Substitutions in a minibinder against a LURP-one-related family protein

The target is a LURP-one-related family protein from Mycoplasmatota, with the sequence: MKFYIKQKVVTLKDKFKITDEAQNPIYEVKGKFMSITNKLELLDINGNVLYRSNRKVLALLAKYFIYNKSGEEVATIKRKFSLRPKFDLSILGKEMELEGSLFAHSFNIIDHGQSVASIHKKIISWGDAYEIDIDDKENIELFLFVIIILDQVIHEKKR

The starting minibinder, of 90 residues, is: SAEKLFKQIVSLLEQVLELAEQGLEDEEIKKKIDALFEEINELADEFERASDISAEQFQTLAEIFELLQEYEEDEEAREELKEIVKEASQ

This is the structural model for those sequences.
């Protein structure tokens, strides 16, 4: 299932829409990207919170936790010491891997050698976009939110 | 102890930097560096849970992490990283 975000949209103090190819809104991300806690919410079109995330305070390397509507932790994203951006991903109790270039906004989430979600740059009729492709049909919103958080984390300049 | 973990991490980082200077394009060097980072990350998790962490040790490792992110693209970051790791190993 394919989703789109305008390349010029995301600031750490703003909200942004996730759309279909025709720019019809499907979801919204809200929160404080620049804050120490980096609290974010993924919302449906009706304004219902689907997932929440926060960043662990006082961590040596960035750690992000994702919670469902019931407040259960369903995913973690942890930065690793490396010469290139590297993360440990735990999603619904499974360890998953990243392939590609986070700096280029072009990467895949891999579960046992199979891509379950991806992002890449795309030029479409209304401008420059990020195209997000979610292959996991059971957890579309969760993987979408993980992709967005990973993309935001790598483009964090300070703190 | 957090100091013991800190010294172990720094020692492994010295080895990473020595290998990186030999050429990051070499697949055998990449594998050795990856293995060293696996050890570093295990020690870093343990360090973060230690009860005797000094502010100086925490700050040094955080700064090293930021410089590592720029290693391939920023020569000034590479030189600063070498200096910090050498100083910390003493």
């Amino acid at each position: 299932m394919k989703f789109y975000i305008k390349q010029k949209v995301v600031t750490l103090k703003d909200k942004f829409k996730i759309t279909d190819e025709a720019q019809n809104p499907i979801y919204e991300v809200k929160g404080k990207f620049m804050s120490i806690t980096n609290k974010l919410e993924l919302l449906d079109i009706n304004g219902n919170v689907l997932y929440r995330s926060n960043r662990k305070v006082l961590a040596l390397l960035a750690k992000y936790f994702i919670y469902n509507k019931s407040g259960e932790e369903v995913a973690t994203i942890k930065r690793k010491f490396s010469l290139r951006p590297k993360f440990d991903l735990s999603i619904l109790g499974k360890e998953m891997e990243l392939e590609g270039s986070l700096f280029a906004h072009s990467f895949n989430i891999i579960d046992h050698g199979q891509s379950v979600a991806s992002i890449h740059k795309k030029i479409i009729s209304w401008g420059d976009a990020y195209e997000i492709d979610i292959d996991d049909k059971e957890n579309i919103e969760l993987f979408l939110f993980v992709i967005i958080i990973l993309d935001q984390v790598i483009h964090e300049k300070k703190r | 102890s957090a100091e013991k973990l800190f010294k172990q991490i720094v020692s492994l980082l010295e080895q990473v930097l020595e290998l990186a200077e030999q050429g990051l394009e070499d697949e055998e060097i990449k594998k050795k560096i990856d293995a060293l980072f696996e050890e570093i990350n295990e020690l870093a998790d343990e360090f973060e849970r230690a009860s005797d962490i000094s502010a100086e040790q925490f700050q040094t490792l955080a700064e090293i992490f930021e410089l590592l992110q720029e290693y391939e693209e920023d020569e000034e970051a590479r030189e600063e990283l070498k200096e910090i790791v050498k100083e910390a190993s003493q």

All structures and effects on binding described here are computed predictions, and none has been measured.

The first variant introduces N41M, F65W and L68V into the starting design, the initial incumbent. All three original residues contact target F81. N41, in helix 2, also hydrogen-bonds to its backbone and touches target K80, while F65, near L68 in helix 3, reaches target L61 and R79. The variant ranks far worse. No reliable complex is modelled, perhaps because methionine cannot replace the amide's hydrogen bond, although any of the substitutions could contribute.

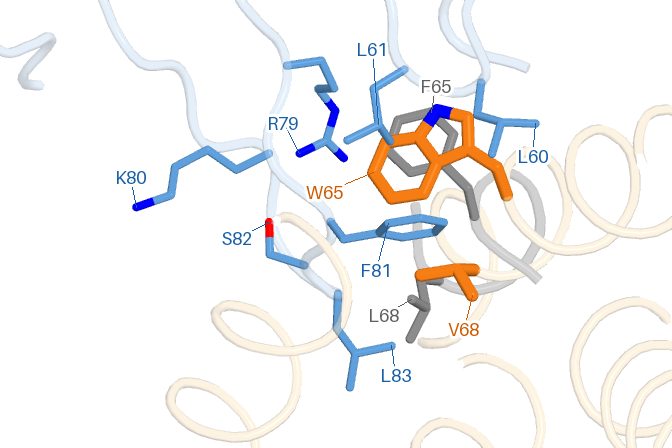
Binder substitutions F65W and L68V near target L61, R79 and F81, with old side chains in gray, new ones in orange and target residues in blue. Here and below, any dashes link polar atoms that lie close in one sampled model; the text goes by what most predictions agree on, which may be fewer bonds.

I33W and F47W enlarge two helix 2 residues that graze target L83 and L60, respectively. The pair is predicted to be neutral, and the incumbent stays. Each tryptophan rests against its leucine, and binder E25 gains a salt bridge with target R84. These gains may be offset as binder L24 loses target L83 and binder K30 approaches the similarly charged R84.

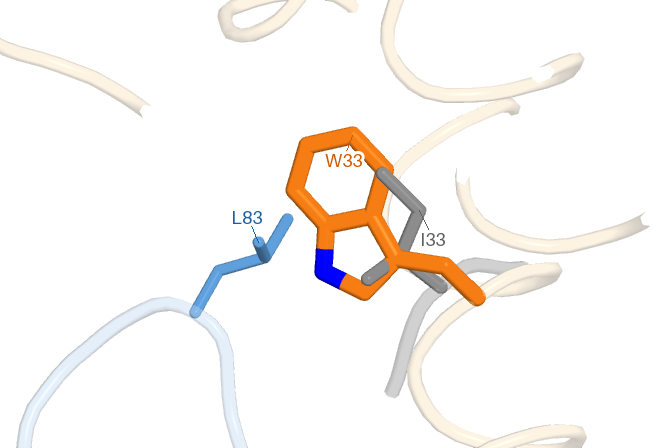
Binder substitution I33W beside target L83.

The next variant combines E48K with L68I. E48, in helix 2, lies against target A59 and L60, hydrogen-bonds to the L60 backbone and forms a salt bridge with target K63; L68 touches target F81. The combination is predicted to be strongly deleterious. It yields no dependable binding mode, plausibly because lysine cannot accept a backbone hydrogen bond and would repel K63.

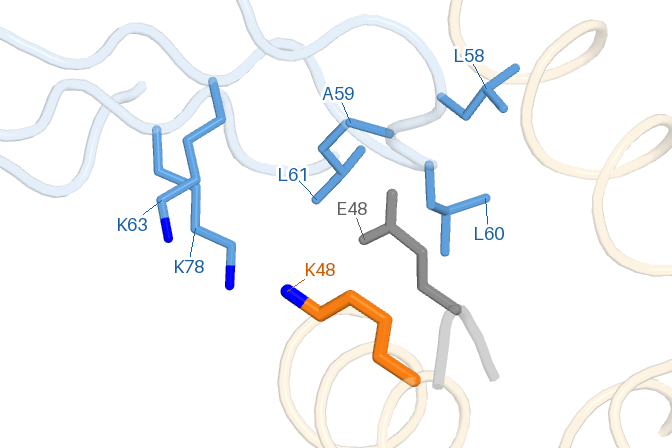
Binder substitution E48K near target A59, L60 and K63.

I40F and N41I alter neighbours that both contact target F81, with N41 also bonding to its backbone. This variant is expected to be a much weaker binder, and its placement on the target is uncertain. Phenylalanine may crowd the target ring, while isoleucine has no polar side-chain group to offer the backbone.

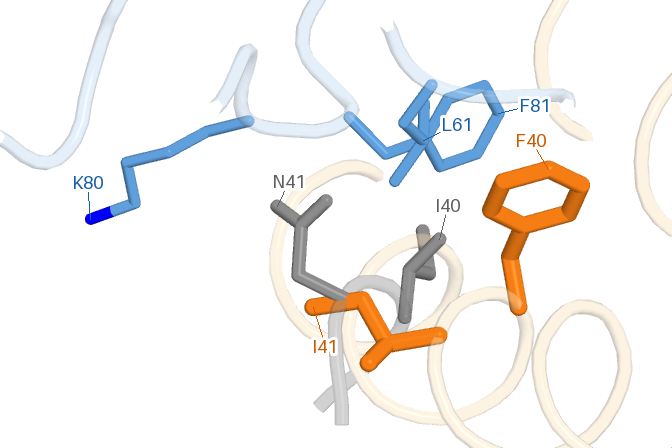
Binder substitutions N41I and I40F near target K80 and F81.

N41Y replaces the same partner of target K80 and F81, this time alongside E72D, which shortens a helix 3 residue in marginal contact with target L83 and R84. Together they are predicted to destabilize the complex greatly. No clear arrangement emerges; since E72 is peripheral, exchanging the compact amide for a bulky ring seems the likelier cause.

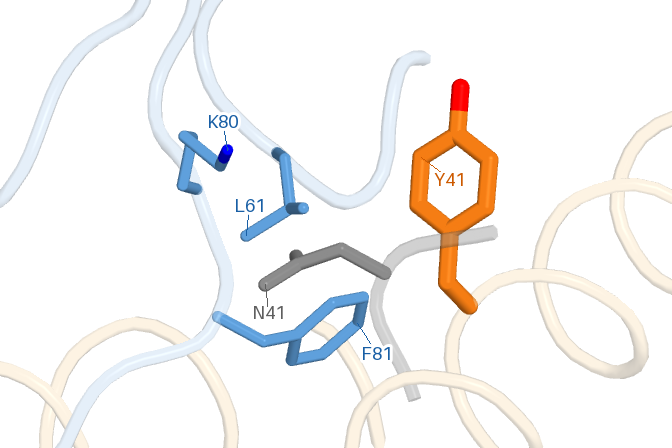
Binder substitution N41Y near target L61, K80 and F81.

In E48Y and Y71W, the residues replaced are the glutamate that engages target A59, L60 and K63, and a helix 3 tyrosine resting on target L83. The result ranks far below the incumbent and lacks a credible docked structure. Loss of the salt bridge is a reasonable explanation, though the larger ring at position 71 may also fit poorly.

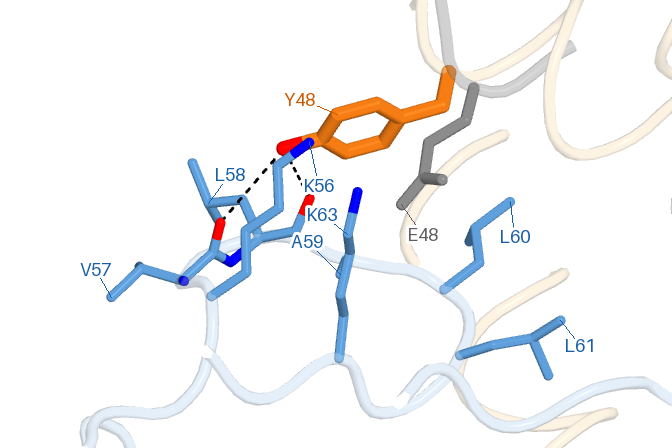
Binder substitution E48Y near target A59, L60 and K63.

F37H and I40L both lie in helix 2, where F37 spans target F81, S82 and L83, and I40 adjoins F81. They are expected to reduce affinity sharply. The new residues keep the same partners, but the binder shifts: its F58 and F65 gain contact with target L58 and L60, respectively, while its L24, A44 and F65 lose target L83, F81 and R79. A more polar ring and a differently branched neighbour may seat this loop less well despite still touching it.

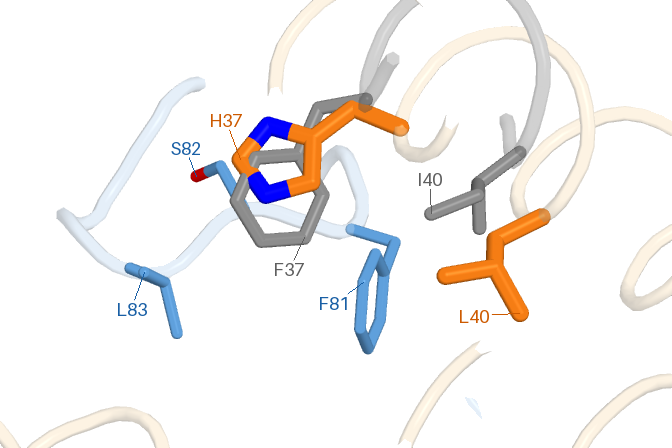
Binder substitutions F37H and I40L beside target F81, S82 and L83.

Another variant pairs I40K, at a contact with target F81, with E48I, at the partner of target L60 and K63. It is predicted to be highly deleterious, and no binding geometry is well supported. The likely difficulty is a charge placed against an aromatic ring, combined with a hydrocarbon where a carboxylate made polar interactions.

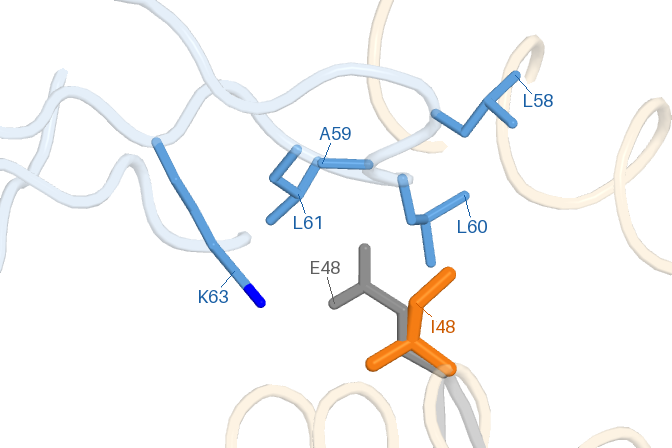
Binder substitution E48I near target A59, L60 and K63, with the variant superimposed on the incumbent's pose.

E48V, F65W and L68Y together replace the partner of target L60 and K63 and two helix 3 residues bordering target F81. A much weaker binder is expected. The complex cannot be modelled with confidence, possibly because valine forfeits the glutamate's polar bonds while the larger aromatics crowd F81.

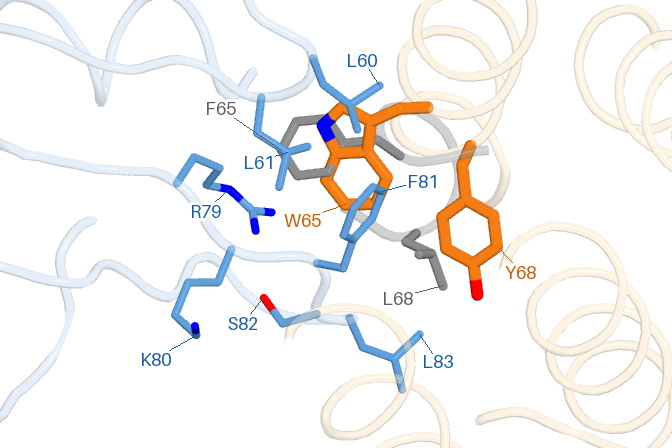
Binder substitutions F65W and L68Y near target L61, R79 and F81.

The following variant carries F37Y, F58L and L68P. F37 covers target F81 to L83, F58 in helix 3 meets target A59 and L60, and L68 contacts target F81. The set is predicted to destabilize the complex severely, leaving no trustworthy interface to inspect. Proline probably disturbs helix 3, which obscures any effect of the added hydroxyl at 37 or the smaller side chain at 58.

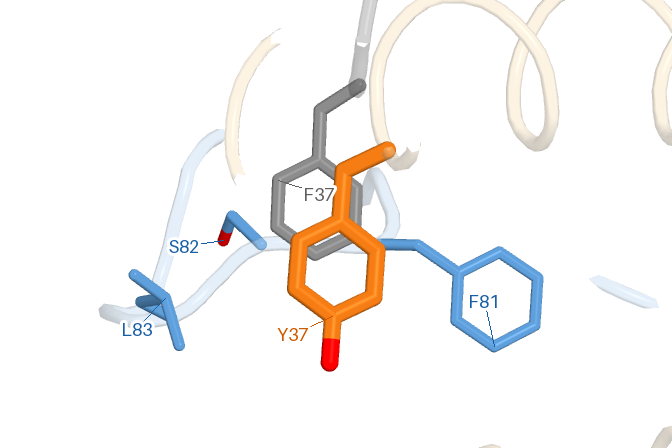
Binder substitution F37Y beside target F81, S82 and L83.

K30R, F65D and E72K come next. K30, in helix 2, has no persistent target contact, F65 lies against target L61, R79 and F81, and E72 only brushes target L83 and R84. The variant ranks better and becomes the incumbent, with all three substitutions carried forward. D65 still contacts target L61 and F81 and now forms a salt bridge with R79, whereas R30 makes no lasting contact and K72 only skims L83. Binder L68 loses its packing against target F81, and binder Q69 its hydrogen bond to the target S82 backbone. Pairing with R79 plausibly outweighs these losses, but no variant isolates F65D.

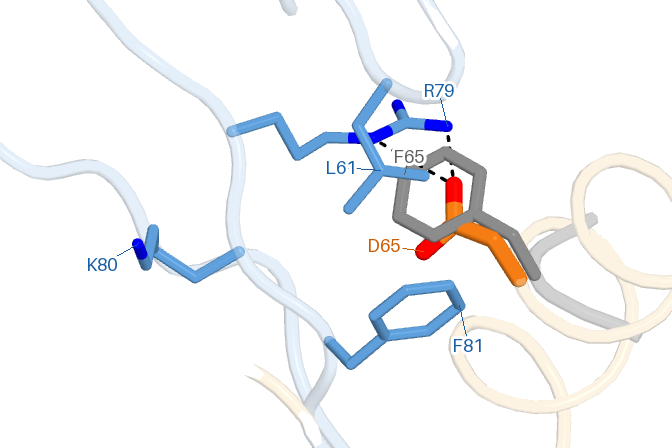
Binder substitution F65D near target L61, R79 and F81.

On this background, F58W and A62K change the ring that meets target A59 and L60 and a helix 3 alanine that scarcely reaches L60. The pair is predicted to be beneficial, and both pass into the new incumbent. W58 extends its contacts to target L58, and K62 hydrogen-bonds to the L60 backbone. Broader coverage of this hydrophobic loop and a donor for its backbone may both help.

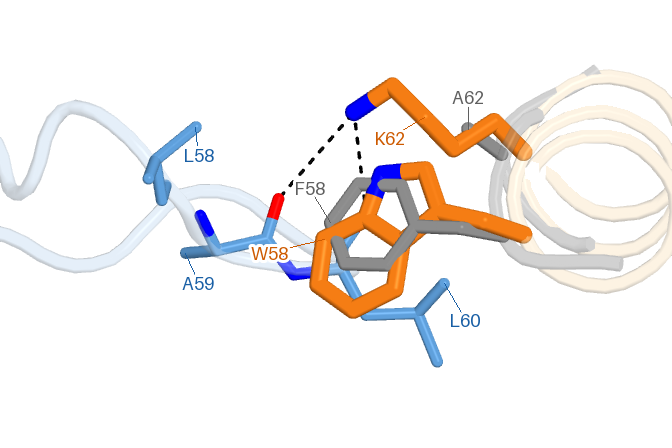
Binder substitutions F58W and A62K beside target L58, A59 and L60.

N41E, D65Y and L68H then replace the amide bonded to the target F81 backbone, the aspartate paired with target R79, and a leucine now only loosely touching target F81 to L83. These substitutions are expected to reduce affinity greatly. No convincing complex results, which is consistent with glutamate lacking the amide's hydrogen-bond donor and tyrosine giving up the salt bridge.

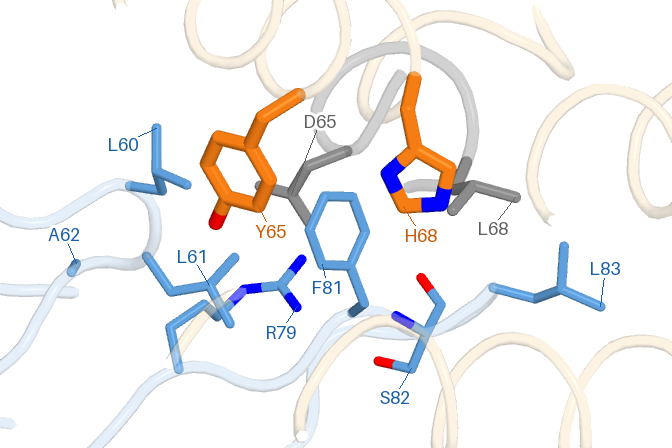
Binder substitutions D65Y and L68H near target L61, R79 and F81.

W58Y, K62S and K72E act on the tryptophan covering target L58 to L60, the lysine bonded to the L60 backbone, and a lysine close to positively charged target R84. The variant ranks worse, so the incumbent is retained. Y58 hydrogen-bonds to the backbone of target A59 and L60 but packs against L60 alone, S62 hardly reaches that residue, and E72 makes only glancing contact with L83 and R84. The lost coverage and reach appear to outweigh the new hydrogen bonds and any relief of repulsion.

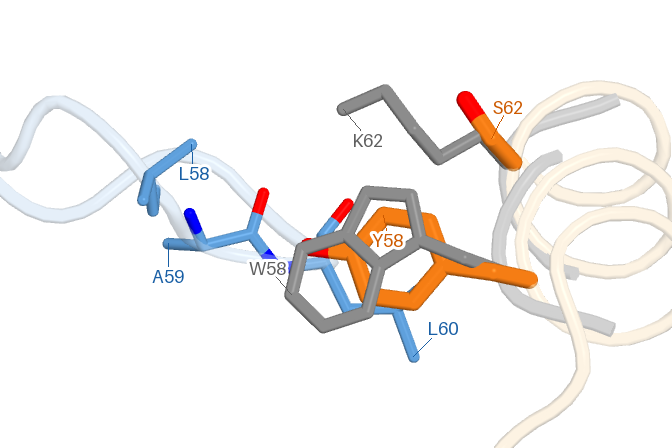
Binder substitutions W58Y and K62S beside target L58, A59 and L60.

L61I, K62D and L68D all fall in helix 3. Binder L61 rests on target L60, K62 bonds to that residue's backbone, and L68 lies at the edge of target F81 to L83. The variant is predicted to be strongly deleterious and has no well-defined position on the target. Aspartate at 62 cannot donate the lysine's hydrogen bond, and at 68 it may bring charge too near hydrophobic side chains.

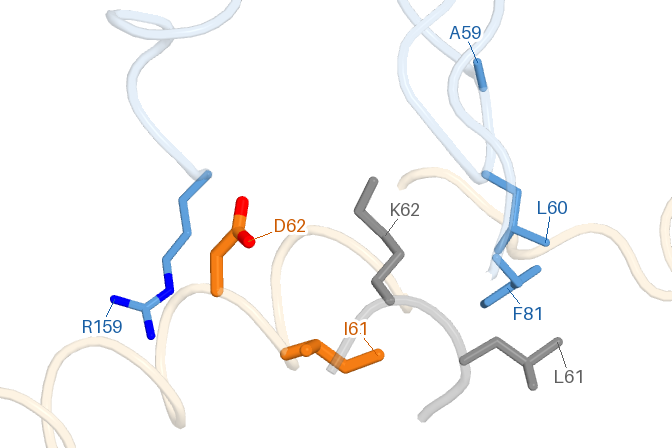
Binder substitutions K62D and L61I with target A59, L60 and F81, the variant being superimposed on the incumbent's pose.

The best design overall carries K30R, F58W, A62K, F65D and E72K. It ranks far better than the start, and its interface is predicted with confidence. Its sequence is: SAEKLFKQIVSLLEQVLELAEQGLEDEEIRKKIDALFEEINELADEFERASDISAEQWQTLKEIDELLQEYKEDEEAREELKEIVKEASQ

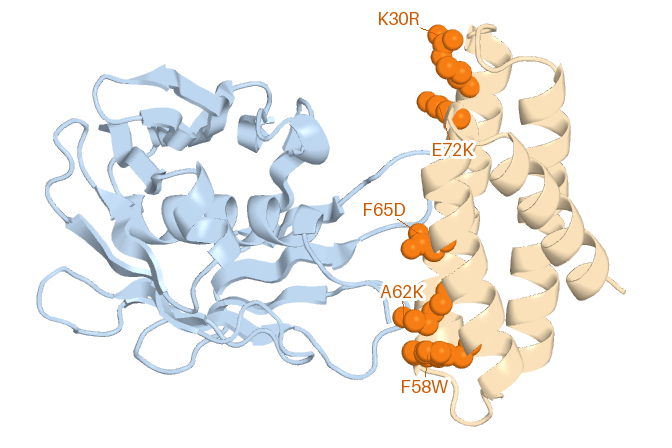
The whole final complex, with the target in pale blue, the binder in pale orange and side chains that differ from the start as orange spheres.

The predictions favor a binder that covers two hydrophobic target loops, L58 to L61 and F81 to L83, while bonding to their backbones and pairing with nearby positive charges. Binder F37, I40 and A44 provide a nonpolar seat for target F81, and binder L24, I33 and Y71 meet target L83. At the other loop, the favored combination is a broad aromatic at binder position 58, leucine at 61 and a long hydrogen-bond donor at 62. The polar interactions call for a compact amide at 41 and carboxylates at 48 and 65, facing target K63 and R79; binder D45 also pairs with target K80 in the final model.

Because the substitutions come in groups, individual preferences remain inferences. Still, every variant that replaces binder F37, I40, N41, E48 or L68 ranks far worse, as does each with tryptophan or tyrosine at 65, and tryptophans at 33 and 47 bring no predicted gain. The predictions therefore favor preserving the helix 2 contacts and L68, avoiding extra bulk around target F81, and seeking gains along helix 3 at positions 58, 62 and 65.